What a hemerythrin surface asks of a small helical binder

How does a small protein hold on to a surface that is greasy in one place and charged in the next? That is the problem posed here by a hemerythrin from Gammaproteobacteria, a member of a family known for carrying oxygen on a pair of iron atoms. The site is built mostly from helices. Val15, Phe60, Leu64, Trp142, Val143, Val147, Phe150 and Phe151 offer oily surface, while Asp52, Lys140 and Arg148 carry charge, and Asn18, Gln19 and Ser144 want polar partners. A binder has to bury the first group without stranding the others.

Target: MKIVWGKQYEIGIGVIDNQHQRIVEYINELDRISSLAAPREAVKEVFDNLIDYTFSHFAFEEALMEEAGYQDVDVHRLSHETFTRQITAIQQRFDQGDAVIEQLSEVLLQWLLVHIANDDVSYSALVKQNIIGKGAEAHKSWVSQAVRRFFG

Our binder is a minibinder of 89 residues. Its helix 1 lies along much of the site, helix 2 reaches the region around Val15 and Asn18, and helix 4 covers Val143 to Phe151. Both the structures and the binding outcomes discussed here are computed from models of the two proteins together; none has been measured. At each step, mutations are made in the best design so far, which we call the reference.

First reference: DEEDRREMRRFRALLYQILVVLEEYMSDRVKDRVMDLHRRGGIAELLEELRDAYEDDEELREAIEELLDFYRRLRRRMRRRRRRRRRRQ

Modelled complex:
């Protein structure tokens, strides 16, 4: 197990904290199944799920930053894009048969720790102020409009 | 297949934003259930919980039902494509 999740990693936005914890769980699962010499197909499933989850997390954070009016979203997006290219290259090497799981696990752990620290000191206060504190009727209206935009 | 994955990521981003927006107004029981389902990746069950929690708010319930219908259609499409690829191998 590479990392033990704890409250010191929480930034105080429940959905984000859950997602960061889920990424930790994926990192620990990759470490576990690699040490057990699991079949490559089983390792690939965890690997692909972790990558998809991480990219969904990035898309969510960028959308949340925009909704909150966070002005440096482009800086975070560039950071996410840089990391995405690195992970995609590792995924391609894995698909070619390379032994890259320890490299992937280490890259994700290092990135995650820096990422959590940056989230805590950058946009989290603005999200708490501008999204979480707005009141029930504004939130219900936002949900309906967001669903219409998604389908429109 | 890559288009399906991109569409699922876009859908998840919307779903997670909805959870941030609604979390403060869920009862403790609903919140615990929804966050547990979120962590385990139980998206259909999560949307069903939200639909039931907001059954008296017609506009919100209908929006949640559209999301649930979309998610089920996307999951069925992705499963059919996986089955066809396996049979061709």
């Amino acid at each position: 197990m590479k990392i033990v999740w704890g409250k010191q990693y929480e930034i105080g936005i429940g959905v984000i904290d859950n997602q960061h914890q889920r990424i930790v769980e994926y990192i620990n699962e990759l470490d576990r199944i690699s040490s057990l010499a699991a079949p490559r197909e089983a390792v690939k499933e965890v690997f692909d799920n972790l990558i998809d989850y991480t990219f969904s997390h990035f898309a969510f954070e960028e959308a949340l930053m925009e909704e909150a009016g966070y002005q440096d979203v482009d800086v975070h997006r560039l950071s996410h894009e840089t990391f995405t290219r690195q992970i995609t290259a590792i995924q391609q090497r894995f698909d070619q048969g390379d032994a890259v799981i320890e490299q992937l696990s280490e890259v994700l752990l290092q990135w995650l720790l820096v990422h959590i620290a940056n989230d805590d000191v950058s946009y989290s206060a603005l999200v708490k102020q501008n999204i979480i504190g707005k009141g029930a009727e504004a939130h219900k209206s936002w949900v309906s409009q967001a669903v219409r935009r998604f389908f429109g | 297949d890559e288009e399906d994955r991109r569409e699922m990521r876009r859908f998840r981003a919307l779903l997670y934003q909805i959870l941030v927006v609604l979390e403060e107004y869920m009862s403790d029981r609903v919140k615990d259930r929804v966050m547990d389902l979120h962590r385990r990746g139980g998206i259909a069950e999560l949307l069903e919980e939200l639909r039931d929690a907001y059954e008296d708010d017609e506009e919100l319930r209908e929006a949640i039902e559209e999301l649930l219908d979309f998610y089920r259609r996307l999951r069925r499409r992705m499963r059919r494509r996986r089955r066809r690829r396996r049979r061709r191998q």

Q: Begin with L14F and A63S, made together. In the reference, Leu14 on helix 1 packs against the target's Ala146 and Phe150, and Ala63 on helix 4 packs against Val147. Would the double variant hurt the binder's predicted grip on the target?

A: Yes, it is predicted to weaken binding, so the reference stays. Phe14 keeps both contacts and adds Val147, and Ser63 still meets Val147, but the binder's Gln17 loses Ala63 of the target. Perhaps the bulkier Phe14 disturbs its neighbours; the pair leaves the blame unassigned.

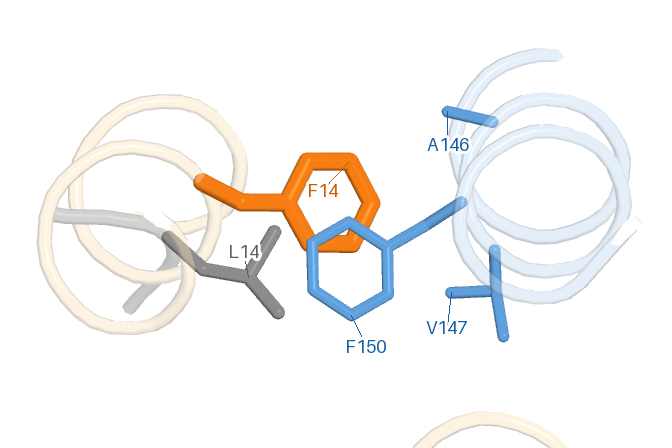
Close-up of L14F, with the old side chain gray, the new one orange, and target residues Ala146, Val147 and Phe150 blue. In every panel, a dashed line is a polar contact in that particular model; the description keeps to bonds found in a majority of the models.

Q: Now A63V alone. Ala63 touches only Val147 of the target. Is the A63V variant predicted to be the better binder here?

A: No, it is predicted to be comparable, and the reference stands. Val63 packs against Ser144 as well as Val147, but elsewhere Arg10 loses its hydrogen bond to the backbone of Phe150, and Glu59 its packing on Ser144. The extra oily surface may simply be offset by these losses.

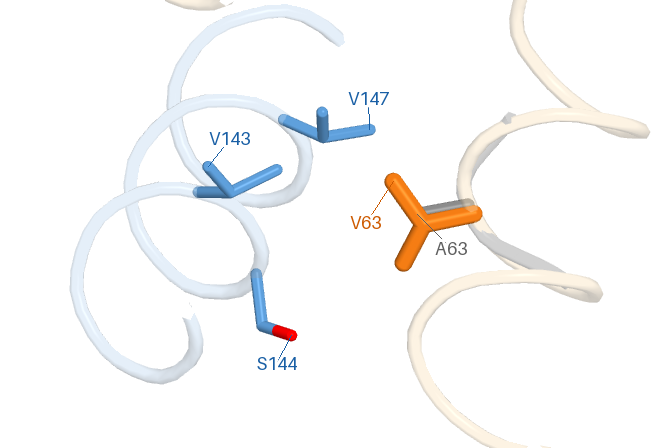
Close-up of A63V near target residues Val143, Ser144 and Val147.

Q: Turn to the middle of helix 1, where Tyr16 packs on the target's Gln19 and Phe60. Could I trouble you to assess whether Y16H makes this a better or a worse binder, as predicted?

A: A worse binder, by prediction, and it is set aside. His16 still touches Gln19 and Phe60, adds Val15, and even gains a hydrogen bond to Gln19. Yet histidine is smaller and more polar than tyrosine, so it probably covers the oily Phe60 less well.

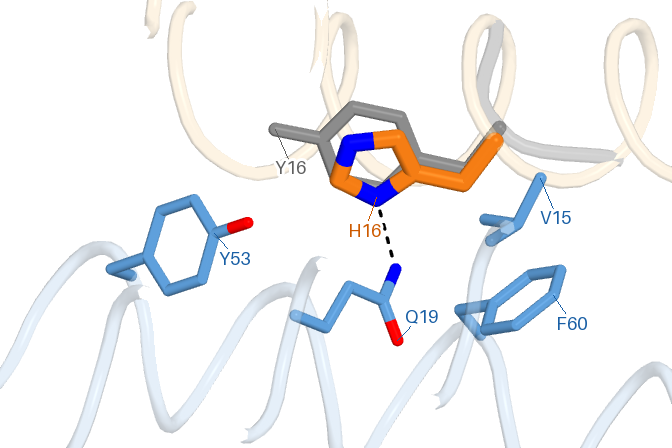
Close-up of Y16H beside target residues Val15, Gln19, Tyr53 and Phe60.

Q: Four mutations arrive at once: R9P, Q17V, V20L and D57Q. Arg9 has a salt bridge with Asp52 and packs on Phe55 and Ser56; Gln17 packs on Phe60, Ala63 and Trp142; Val20 packs on Val15, Phe60 and Ile132; Asp57, in a loop, has a salt bridge with Lys140. Tell me, does this set compromise predicted binding?

A: Yes, binding is predicted to be badly compromised, and the reference is kept. The model cannot place this variant on the target with any certainty, so there are no new contacts to read. A proline within helix 1 is a likely culprit, since proline tends to break helices, but the four mutations are not separated.

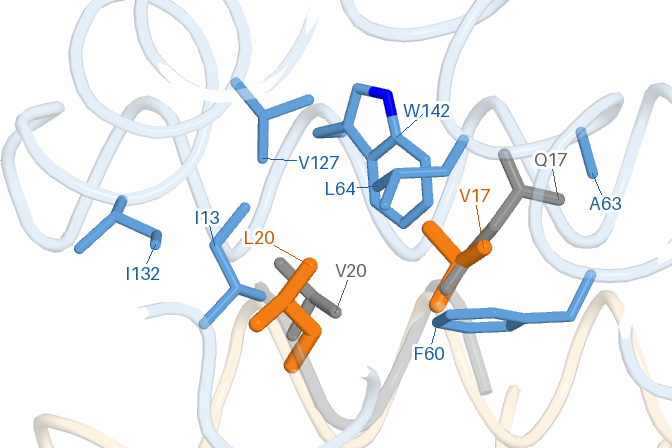
Close-up of V20L and Q17V, with target residues Ile13, Phe60, Ala63, Leu64, Val127, Ile132 and Trp142.

Q: Next come A13D and M35Q together. Ala13 packs on Ala59 and Phe60; Met35, on helix 2, packs on Val15, and its backbone hydrogen-bonds to Asn18. Is this pair expected to be affinity-enhancing or affinity-reducing?

A: It is expected to be reducing, so the reference does not change. Asp13 finds a salt bridge with Arg22 and a hydrogen bond to Tyr26, but the whole binder shifts, Gln35 has no lasting contact, and Tyr16 loses Gln19 and Phe60. A charge probably sits poorly where Ala13 met oily surface, though M35Q may share the fault.

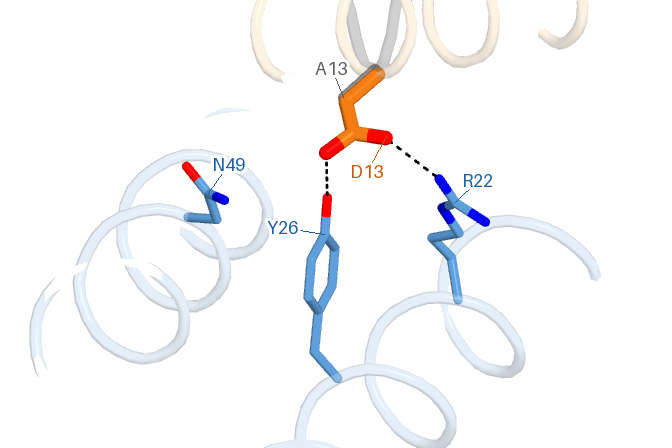
Close-up of A13D, the old binder laid onto the new pose, with target residues Arg22, Tyr26 and Asn49.

Q: Gln17 is a polar residue packed on Phe60, Ala63 and Trp142. Does Q17I improve the predicted complementarity at the interface with the target?

A: No, predicted binding is essentially unchanged, and the reference remains. Ile17 keeps all three contacts and adds Leu64. Oilier contact alone, it seems, need not bring a gain here.

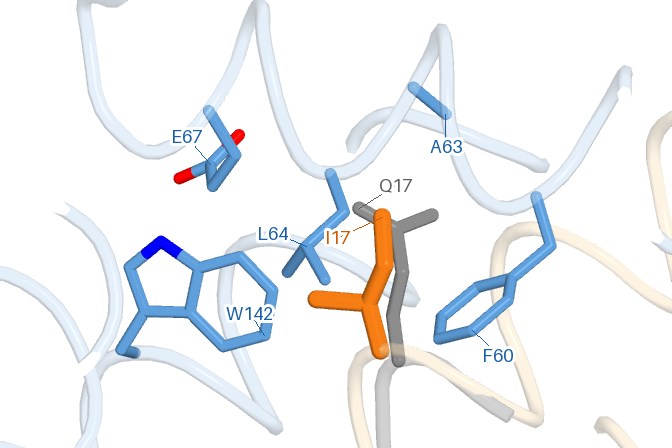
Close-up of Q17I among target residues Phe60, Ala63, Leu64, Glu67 and Trp142.

Q: Consider R9E with R10H. Arg9 has its salt bridge with Asp52 and packs on Phe55 and Ser56; Arg10 packs on Phe150 and hydrogen-bonds to its backbone. Would this variant hurt the binder's predicted grip?

A: No, binding is predicted to hold about steady, and the reference is retained. Glu9 has only slight contact with Ser56 and Ala59, and His10 only slight contact with Phe150, while the binder's Glu23 gains a hydrogen bond to the backbone of Gly14. Perhaps the arginine contacts are worth little on balance; the contacts do not settle it.

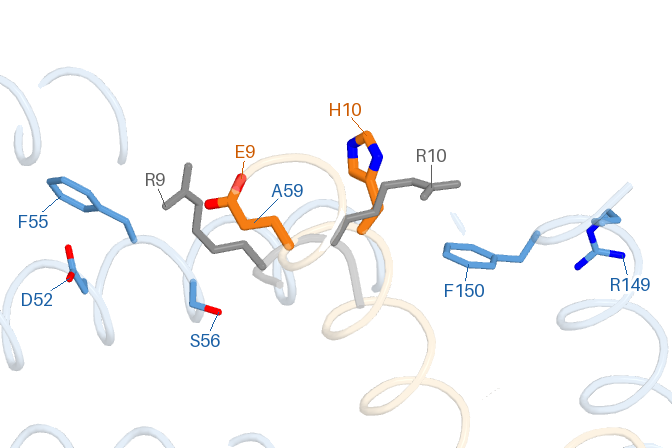
Close-up of R9E and R10H near target residues Asp52, Phe55, Ser56, Ala59, Arg149 and Phe150.

Q: Another set of four: R10L, V20E, E23L and L67F. Arg10 holds Phe150 as before, Val20 packs on Val15, Phe60 and Ile132, Glu23 lies only at the edge of Gly14 and Val15, and Leu67 on helix 4 packs on Val147 and Phe151. Is this variant predicted to be the better binder?

A: No, it is predicted to be far worse, and the reference survives. Again the model settles on no trustworthy placement, so new contacts cannot be described. V20E is a plausible cause, since it puts a charge where an oily side chain met oily neighbours, but nothing here isolates it.

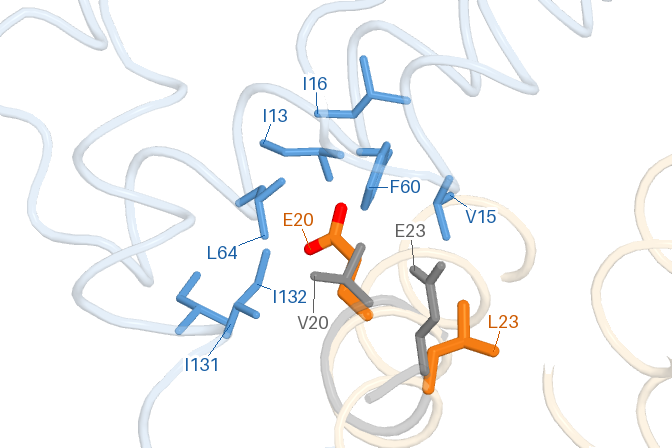
Close-up of V20E and E23L, the variant laid onto the earlier pose, with target residues Ile13, Val15, Ile16, Phe60, Leu64, Ile131 and Ile132.

Q: Back to Gln17, with its contacts to Phe60, Ala63 and Trp142. Could you assess whether Q17L gives a better or a worse binder, as predicted?

A: A better binder, by prediction, and Q17L is carried into the new reference. Leu17 packs on Leu64, Glu67 and Trp142, giving up Phe60 and Ala63. Leucine and isoleucine are equal in size and both oily, so the advantage over Ile17 presumably comes from side-chain shape.

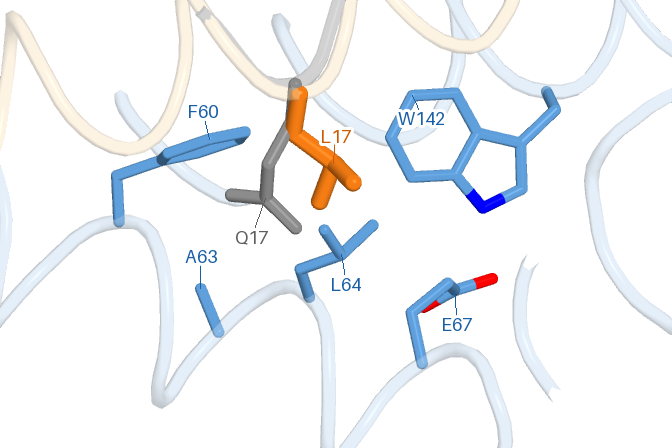
Close-up of Q17L among target residues Phe60, Ala63, Leu64, Glu67 and Trp142.

Q: On helix 4, take A63S with E66R. Ala63 packs on Val147, and Glu66 packs on Phe151. Tell me, does the pair compromise predicted binding?

A: It doesn't; it is predicted to strengthen it, and both mutations join the reference. Ser63 still packs on Val147 and Arg66 on Phe151, so the listed contacts do not explain the gain. Nor can we say which mutation supplies it.

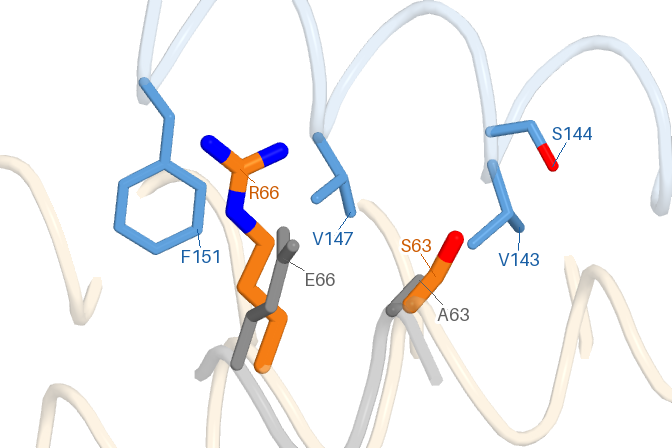
Close-up of A63S and E66R, with target residues Val143, Ser144, Val147 and Phe151.

Q: Now L17Y, H38T, S63T and R66V together. Leu17 packs on Leu64, Glu67 and Trp142; His38 on helix 2 packs on Val15, Asn18 and Gln19 and hydrogen-bonds to the last two; Ser63 meets Val147 and Arg66 meets Phe151. Is the set expected to enhance or reduce affinity?

A: It is expected to reduce it, and by a large margin, so the reference is unchanged. Tyr17 touches Phe60, Leu64, Glu67 and Ala146 but loses Trp142. Thr38 keeps just a faint contact with Tyr53, while Thr63 and Val66 hold their old partners. Elsewhere Glu59 loses its salt bridge with Arg148. Threonine is smaller than histidine, which may explain the losses at position 38, but the four effects remain tangled.

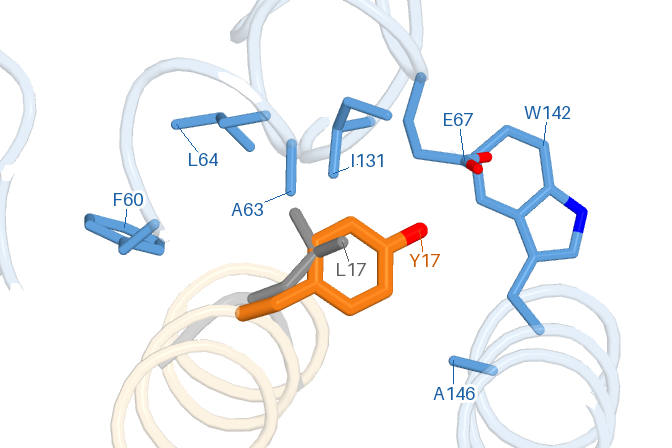
Close-up of L17Y among target residues Phe60, Ala63, Leu64, Glu67, Ile131, Trp142 and Ala146.

Q: Try M35F with F70Y. Met35 packs on Val15 and hydrogen-bonds through its backbone to Asn18; Phe70 on helix 4 packs on Phe150 and Phe151. Does the pair improve predicted complementarity with the target?

A: No, binding is predicted to be about the same, and the reference stays. Phe35 packs on Gly14, Val15 and Asn18 but loses the backbone hydrogen bond, a trade that may roughly balance. Tyr70, still aromatic, keeps both phenylalanines.

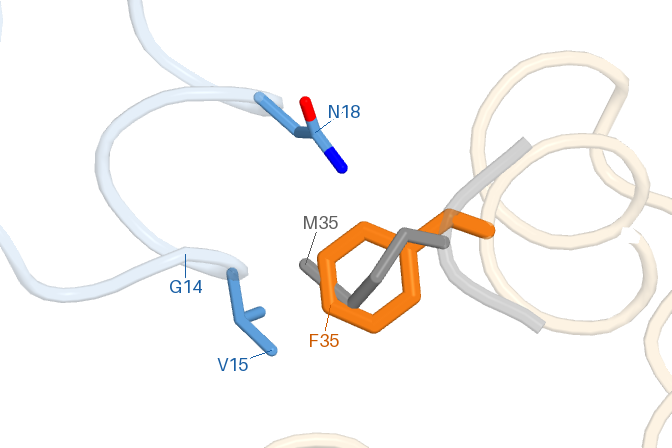
Close-up of M35F beside target residues Gly14, Val15 and Asn18.

Q: What of a residue that has no lasting contact with the target at all? Lys31, on helix 2, is one. Would K31Q hurt the binder's predicted grip?

A: No, binding is predicted to hold about steady, with the reference kept. Gln31 makes no lasting contact either. Met35 and His38 each lose a hydrogen bond to Asn18, yet the prediction hardly moves, so those bonds may count for little.

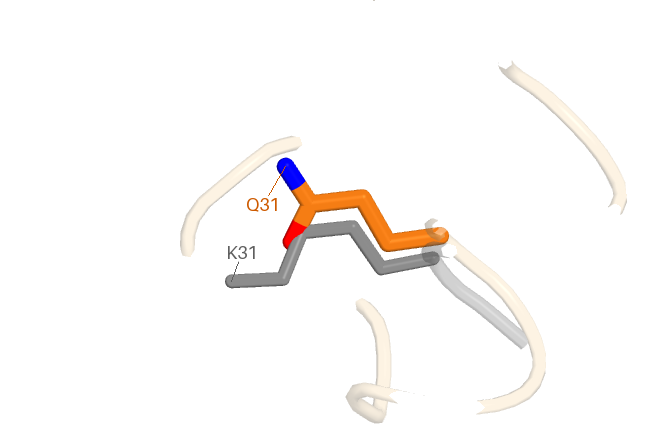
Close-up of K31Q, where no target residue lies close enough to be drawn.

Q: M35F and F70Y return, now joined by R29E and H38I. Arg29 has no lasting target contact; Met35 and Phe70 touch what they did before; His38 packs on Val15, Asn18 and Gln19, with hydrogen bonds to the last two. Is this variant predicted to be the better binder?

A: Yes, it is predicted to be better, and all four mutations enter the reference. Ile38 packs on Val15, and its backbone hydrogen-bonds to Tyr53. Phe35 packs on Gly14 and Asn18, Tyr70 keeps Phe150 and Phe151, and Glu29 still touches nothing. Since M35F and F70Y alone are predicted to be neutral, the gain seems to need R29E, H38I or both. An oily Ile38 against Val15 is a reasonable suspect.

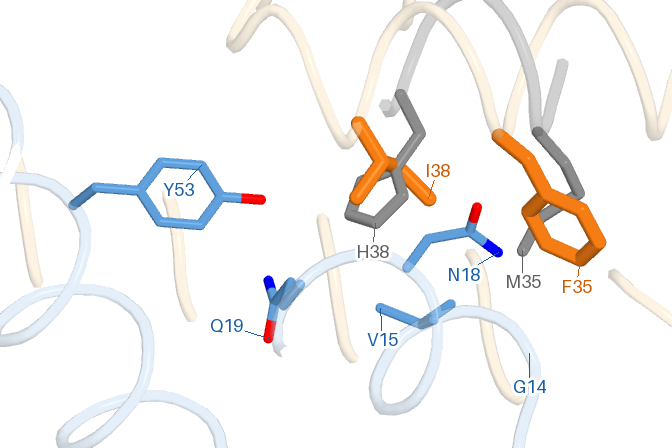
Close-up of H38I and M35F, with target residues Gly14, Val15, Asn18, Gln19 and Tyr53.

Q: Finally, K31Q comes back with L60V. Lys31 still lacks a target contact, and Leu60 on helix 4 packs on Lys140 and Val143. Could you judge whether the pair makes a better or a worse binder, as predicted?

A: Neither; it is predicted to stay comparable, and the reference is not replaced. Val60 keeps Lys140 but loses Val143, as expected of a shorter side chain. Other contacts are exchanged around it: Ile18 gains Trp142, while the backbone of Val21 loses its hydrogen bond to His139.

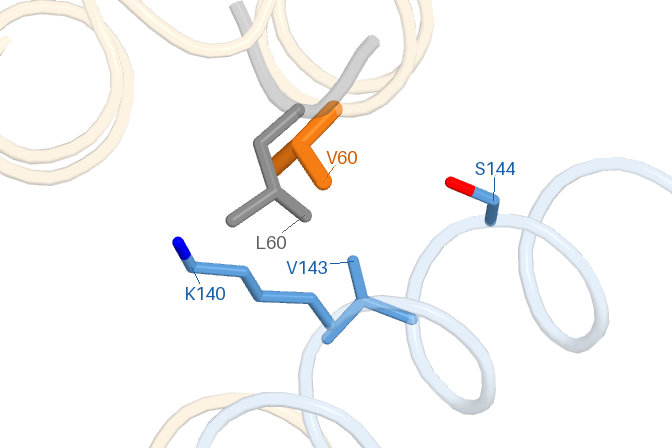
Close-up of L60V near target residues Lys140, Val143 and Ser144.

The best design overall is therefore the reference that carries Q17L, R29E, M35F, H38I, A63S, E66R and F70Y. It is predicted to bind far better than the starting design, and its modelled interface is a confident one.

Final design: DEEDRREMRRFRALLYLILVVLEEYMSDEVKDRVFDLIRRGGIAELLEELRDAYEDDEELRESIERLLDYYRRLRRRMRRRRRRRRRRQ

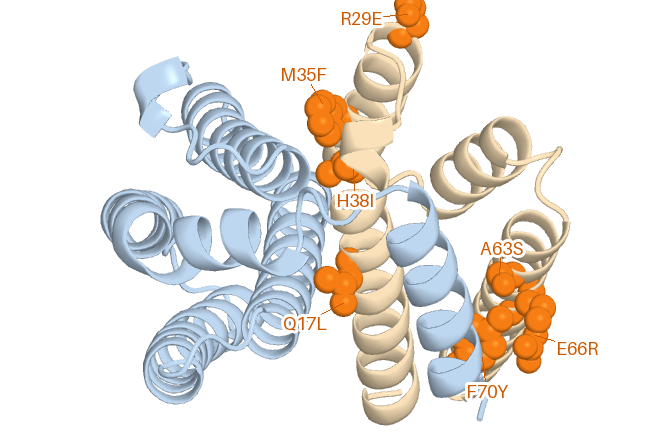
The whole final complex, target pale blue and binder pale orange, with side chains that differ from the start shown as orange spheres.

So what does this target want from a binder? On helix 1, the predictions favor leucine at position 17, against Leu64, Glu67 and Trp142. Isoleucine there is predicted to do no better than glutamine, and valine and tyrosine appear only in sets that fare far worse. Position 16 favors tyrosine over histidine, even though histidine gains a hydrogen bond. Small Ala13, against Ala59 and Phe60, and oily Val20, near Val15 and Phe60, look worth keeping, although their replacements were tested only in company.

On helix 2, position 35 accepts methionine or phenylalanine, while glutamine appears in a losing pair. At position 38, isoleucine belongs to a winning set and threonine to a losing one, which hints at a wish for oily bulk near Val15.

On helix 4, position 63 tolerates alanine or valine, and serine is part of a winning pair. Arginine at 66, beside Phe151, shares that credit. Position 60 seems to accept leucine or valine, and position 70 an aromatic residue, phenylalanine or tyrosine, against Phe150 and Phe151.

What should be avoided? The predictions advise caution with proline inside helix 1 and with new charge at positions 13 and 20, though no single mutation proves either point. They also warn against counting contacts: Y16H gains a hydrogen bond and A13D a salt bridge, yet both variants are predicted to be worse. Some polar links remain untested on their own, among them Asp57 with Lys140 and Glu59 with Ser144 and Arg148. Keeping them is sensible, but their worth is still an open question.